The target is a MarR family transcriptional regulator from Streptomyces pseudovenezuelae.

Target sequence: MADPSECPAASGGLLPPELHAWMLMRAVTGAVEQELRSVVKERLDVSHDEFLVLSLLAAHPGQALRMTQIAELLGRPKTRLTYQIACLQHVGLVNRRSVCGDKRGIEVALTEKARRLLEEASEALAETVKEALGRSMGPAQCKAVSALMPDLAAEKAPE

Starting binder sequence: QEEEEEEEEEKLYQKFYEKAKEKFKKLIEKSESKDVTKEEFIEFLEEFFEKLEEITDSEELKDEADEILMDFVDKFLDAKSQ

Folding the sequences together gives this model.
Amino acid sequence: MADPSECPAASGGLLPPELHAWMLMRAVTGAVEQELRSVVKERLDVSHDEFLVLSLLAAHPGQALRMTQIAELLGRPKTRLTYQIACLQHVGLVNRRSVCGDKRGIEVALTEKARRLLEEASEALAETVKEALGRSMGPAQCKAVSALMPDLAAEKAPE
Amino acid sequence: QEEEEEEEEEKLYQKFYEKAKEKFKKLIEKSESKDVTKEEFIEFLEEFFEKLEEITDSEELKDEADEILMDFVDKFLDAKSQ
């Protein structure tokens, strides 16, 4: 029968390394999100999910994306995204606009108000992330994280 | 034939839209006298999208519906902040 003195921890755990790494990333992102919520609320007066939309737009070339692109990149149902975009537009942080006379080409873009608020909050947001991660997040780590999400990085300037 | 199908689809959409406006108006009136929760409003939006998908595959009508829903949300938020 099984020897009770044998410890699964000595054998490296029960889960494949890829699943374990995903679980650790989820825990880390959750901890960071917990710390970010108060700063985002204080500085931008938006929810965390709304902040993710603003962050996605800010990182994208032209600071504008179509609704379907945002939904795909964030993995968010269209109904939920529609509500969140409308809330952001209501407080003046995004605008919806037609692209070159094509109604199906509706884009969501950051407003100047949103750009200014994000710039003003930039240092506090960065400090919050560094504190939540024990100051392990530096330029090399940011580059490594970007490499894990090439679709987001590649959207700005395919070469 | 195909013109008649498109005309019937447009009529169905207009009838659906008028029903949605009436439900929205009642939600707004309810919000002024009682709190309508964010969840109740999101359920209204979800029902709107589900029924629209049953009515049409037209991207043009869906884009028009998106504009209408954005207006509904804007008016809902105004009603809550009065």

All structures and binding outcomes here are computed predictions, with no experiments behind them.

The first trial paired K38Q in the binder's helix 2 with D74E in helix 3, and recognition of the target was predicted to continue about unaltered. Neither the start nor the variant had a reliable docked position, so there were no contacts to compare. The start remained the best design so far.

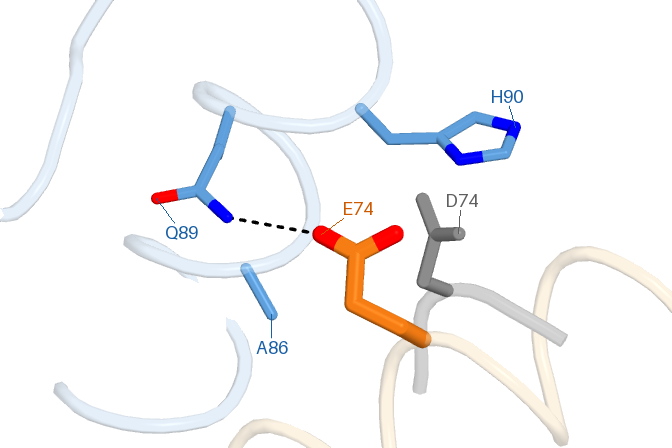
D74E near target A86, Q89 and H90, with the old side chain gray, the new one orange and target residues blue. The close-ups each come from a single predicted structure, whose polar contacts are dashed; some don't hold up in repeat predictions, and the text doesn't count them.

The D63N and M70F variant, set against the start, was a stronger predicted binder. A defined complex now appeared, with both helix 3 swaps at the interface. F70 lay against target M67, T82, I85, A86, R96 and I106, a largely nonpolar patch well suited to an aromatic ring. N63 hydrogen bonded to the backbone of target K103 and rested on G105. Unlike aspartate, asparagine can donate such a bond as well as accept one. Either swap could have contributed, and both were kept.

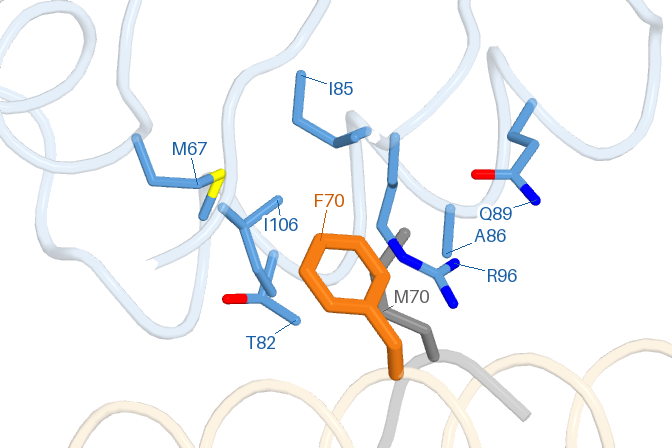
M70F among target M67, T82, I85, A86, R96 and I106.

Edited next by I42L and E46D in helix 2, the binder was expected to hold the target more strongly. I42 had touched only target Y83, whereas L42 also reached R80. E46 had simply leaned on target T79, but the shorter D46 hydrogen bonded to it and formed a salt bridge with R80, so its carboxylate was probably better placed. Binder N63 also gained contact with target R104. The pair was carried forward.

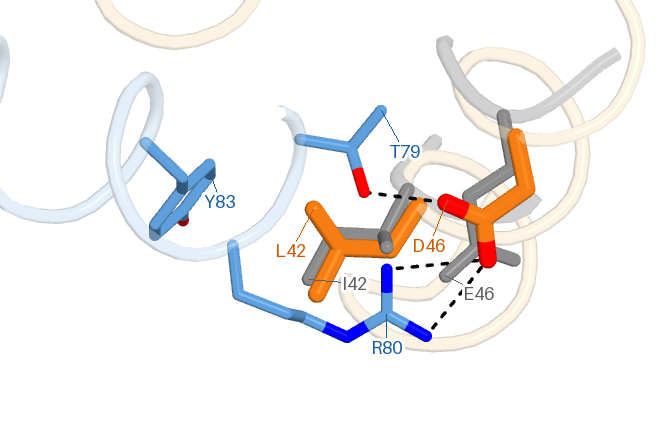
I42L and E46D beside target T79, R80 and Y83.

When the binder underwent D78Q in helix 3, its complex was predicted to form about as readily. D78 had only grazed target H90, and Q78 found no lasting partner, while binder D66 lost contact with target I106. The charge at this edge position apparently mattered little, and the swap was dropped.

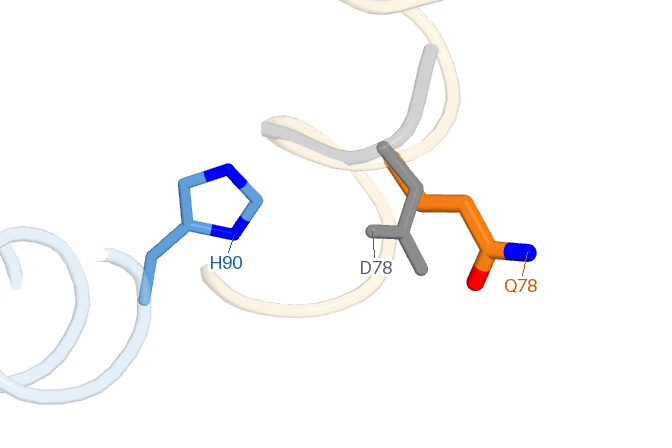
D78Q near target H90.

Once the binder acquired F70A, the modelled complex was far less stable. A methyl group could not cover the patch the ring had occupied, and A70 merely brushed target A86, Q89 and R96. Binder D74 lost its salt bridge to target R96, and binder D66 stopped packing against K78 and I106. New contacts from binder L45, F49 and N63 did not compensate. This lone swap pointed to F70 as an anchor, and phenylalanine stayed.

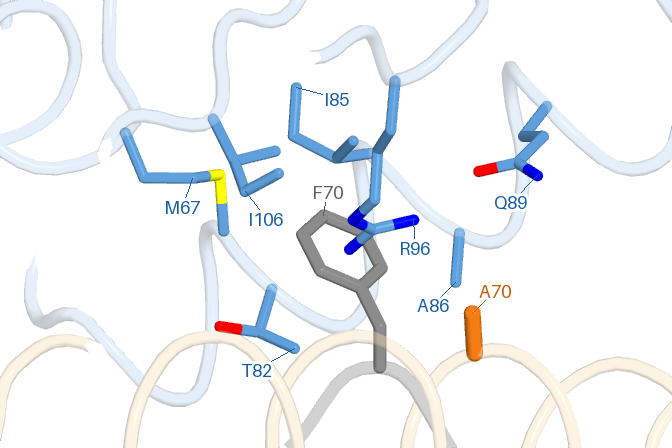
F70A facing target T82, I85, A86, Q89 and R96.

With F49W in helix 2 and L69N in helix 3, predicted recognition deteriorated sharply, and the binder no longer had a dependable placement. F49 had rested on target K78 and T79, while L69 had just skimmed T82. Tryptophan may have been too bulky, or asparagine, a poor helix former, may have unsettled helix 3. Neither was kept.

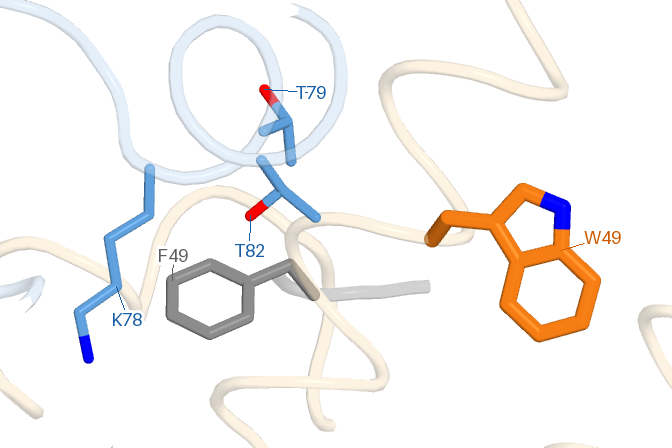
F49W near target K78, T79 and T82, with the variant laid onto the earlier design's pose.

The S31V and D66E variant was a stronger predicted binder than the best design so far. Position 31, in helix 1, had no persistent target contact with either side chain. In helix 3, D66 had packed against target K78 and I106 and formed a salt bridge with K78. E66 retained the bridge and traded the packing for a hydrogen bond to the I106 backbone. Its extra methylene plausibly let it reach both partners, though an indirect effect of V31 could not be excluded. Both were adopted.

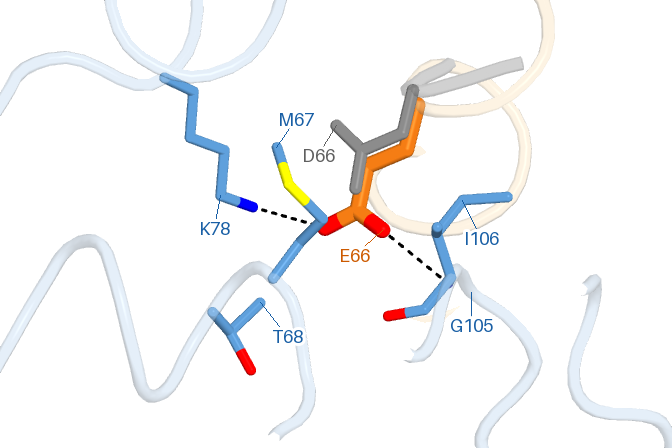
D66E beside target K78, G105 and I106.

Given N63Q and L77S, both in helix 3, the binder was expected to bind far less strongly, and its docking became uncertain. N63 had hydrogen bonded to the backbone of target K103 and R104, a geometry that a longer amide might not reproduce. L77 had covered target Y83, A86, C87 and H90, which a small polar serine could hardly do. Either change might have been enough, and both were discarded.

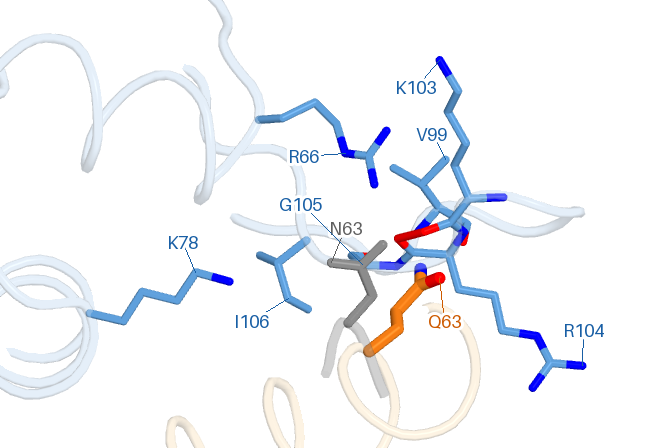
N63Q near target K103, R104 and G105, with the variant laid onto the earlier design's pose.

After E60P and E67D in helix 3, the complex was predicted to form much less readily. Proline removed E60's salt bridge to target R104. E67 had hydrogen bonded to target S98 and touched I106, whereas D67 paired with R96 instead. Binder N63 also lost its hold on target R104 and G105. The loosened grip on that loop probably outweighed the new bridge and some added helix 2 contacts, and the pair was set aside.

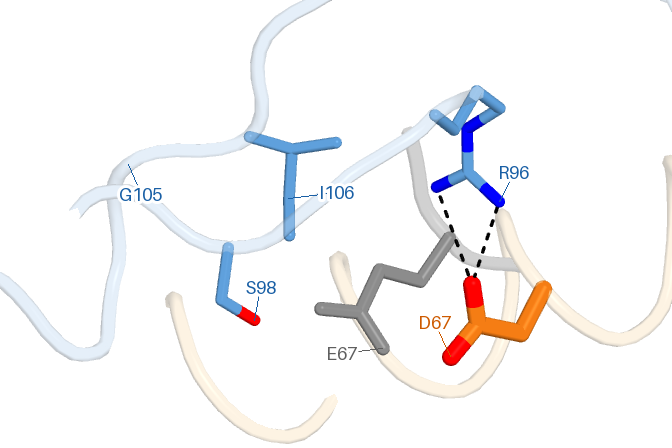
E67D near target R96, S98 and I106.

With F41L alone in helix 2, the computed complex was far less stable. Leucine still touched target Y83, as phenylalanine had, so the local contacts did not explain the drop. Elsewhere, binder N63 lost packing against target R104 and L69 against T82, while F49 gained T79. Perhaps the larger ring helped hold the binder's helices in position. F41 was retained.

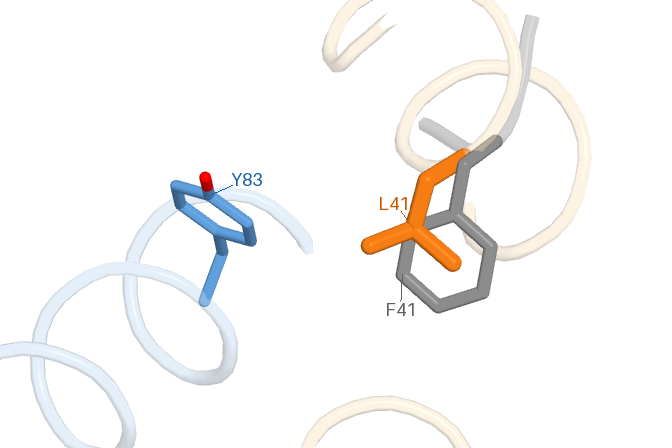
F41L next to target Y83.

The next trial made F49Q on its own, and predicted recognition improved. F49 had been resting on target K78, and Q49 settled against T79 instead. The gain came even though binder N63 lost its hydrogen bond to target K103 and L69 lost contact with T82, so the contacts gave no full explanation. A flexible polar side chain may suit this polar spot better than a ring, which would also fit the earlier result with tryptophan. This became the best design so far.

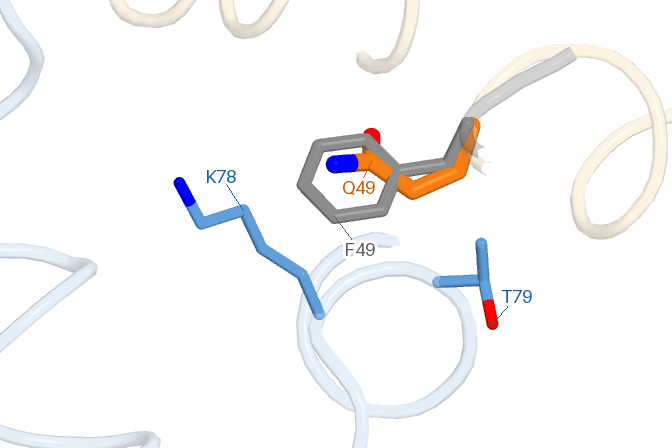
F49Q beside target K78 and T79.

The variant with Y17K in helix 1 and E59P in helix 3 was a roughly equivalent predicted binder. Neither position engaged the target before or after. Binder E66 picked up target M67 and F70 let go of A86, with no evident net effect. The swaps were not taken forward.

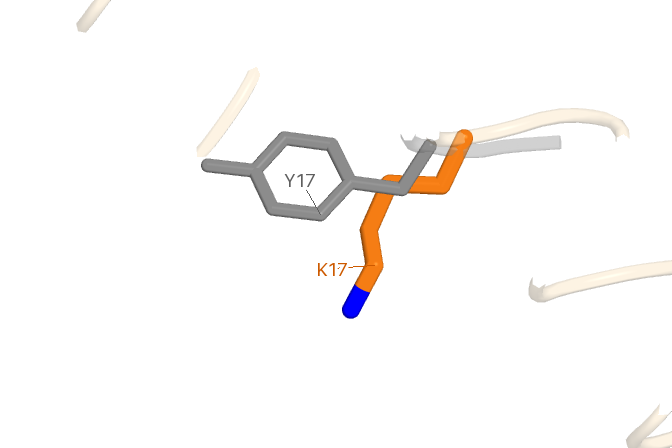
Y17K, with no target residue close enough to be drawn.

Edited by E66S and F76H in helix 3, the binder was expected to bind much less strongly. Serine gave up E66's salt bridge to target K78 and hydrogen bond to the I106 backbone, and only grazed K78 and T82. The more polar histidine did not maintain F76's contact with target Y83. Binder N63 again came away from target R104 and G105. With losses at both positions, neither swap could be singled out, and both were dropped.

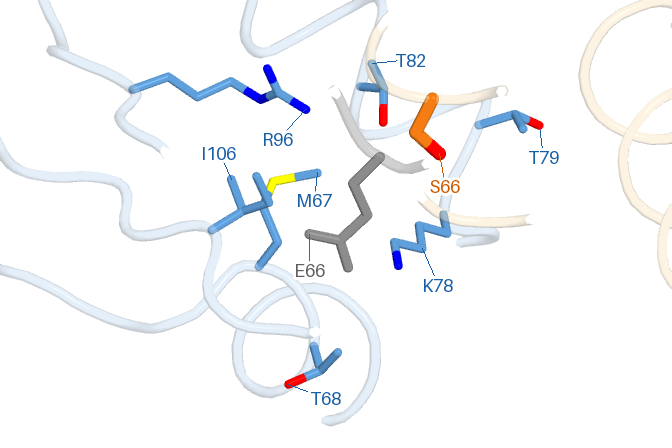
E66S near target K78, T82 and I106.

When the binder underwent K21E in helix 1 and V36A in a loop, its complex was predicted to form about as readily. Neither the old nor the new side chains made lasting contact with the target, which likely explained why even a charge reversal went unnoticed. The best design so far stood.

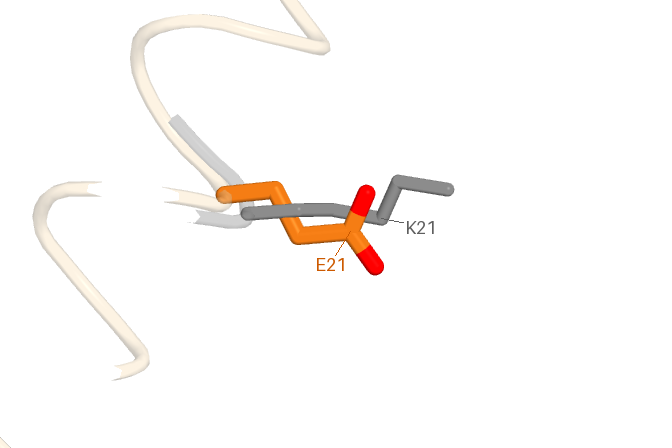
K21E, with no target residue near enough to be drawn.

With E59P by itself, the modelled complex was about as stable as before. Neither residue held on to the target, and proline was probably tolerated because the position lies near the beginning of helix 3, where it disturbs a helix least. It was not adopted.

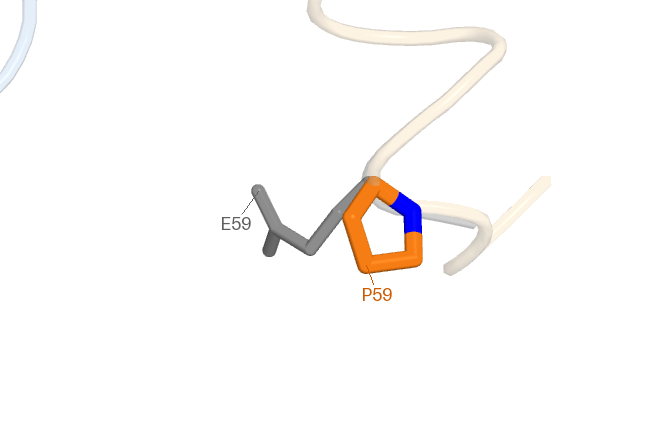
E59P, with no target residue close enough to be shown.

With L69E and F70Y in helix 3, predicted recognition fell steeply. Position 69 only skimmed target T82 either way. Y70 kept target T82, I85, A86 and R96 but lost M67 and I106, and binder N63 detached from R104 and G105. New contacts from binder D46 and Q49 to target T79, and from E67 to R96, did not make up for it. The added hydroxyl may have fitted the nonpolar patch poorly, or L69 may have supported the fold, since both trials that made it polar fared badly. Neither swap was kept.

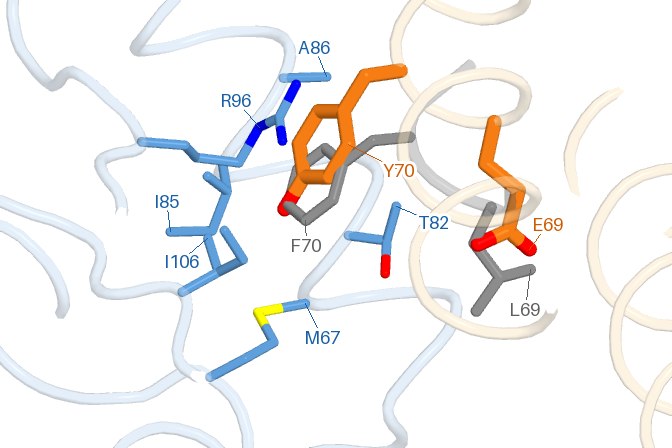
F70Y and L69E near target M67, T82, I85, A86, R96 and I106.

The variant with D57S in a loop and F76Y in helix 3 was about an equivalent predicted binder. Position 57 stayed out of contact, and Y76 packed against target Y83 as F76 had, suggesting room for a hydroxyl here. Added contacts from binder N63, E64 and E66 to target K103, R104 and M67, respectively, brought no clear gain, and the swaps were left out.

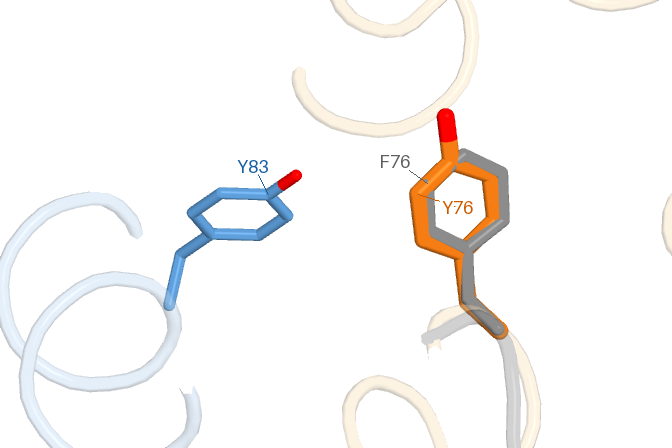
F76Y next to target Y83.

The best design overall was therefore the one reached with F49Q, which also carried S31V, I42L, E46D, D63N, D66E and M70F. It had a confidently modelled interface and was predicted to bind far better than the start.

Final binder sequence: QEEEEEEEEEKLYQKFYEKAKEKFKKLIEKVESKDVTKEEFLEFLDEFQEKLEEITDSEELKNEAEEILFDFVDKFLDAKSQ

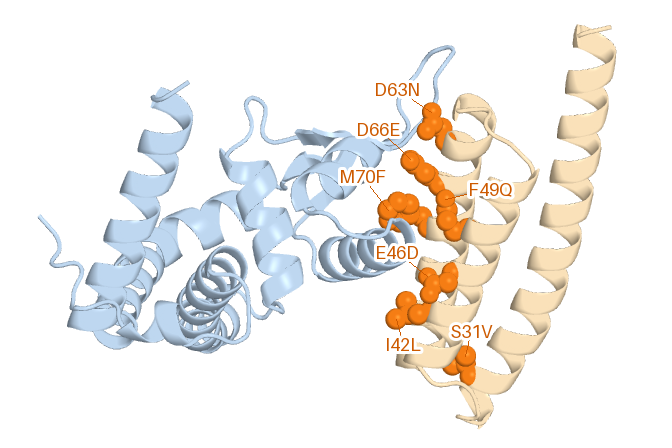
The final complex, with the target pale blue, the binder pale orange and side chains that differ from the start as orange spheres.

For this target, the predictions favor a nonpolar center supplied by binder helices 2 and 3. That means phenylalanine at 70 on the patch around target I85, A86 and I106, with F41, L42, V73, L77 and phenylalanine or tyrosine at 76 gathered around target Y83. Around that center they favor well-placed acids, with binder D46 meeting target T79 and R80, E66 meeting K78 and the I106 backbone, E67 meeting S98, and D74 meeting R96. Short of a charge, a neutral amide suits two other sites: binder N63 against the target's R104 loop, and Q49 beside T79.

The predictions argue most directly against shrinking F70 or F41. Less certainly, because the swaps came in pairs, they disfavor tryptophan at 49, proline at 60, glutamine at 63, serine at 66 or 77, aspartate at 67, polar residues at 69, tyrosine at 70 and histidine at 76.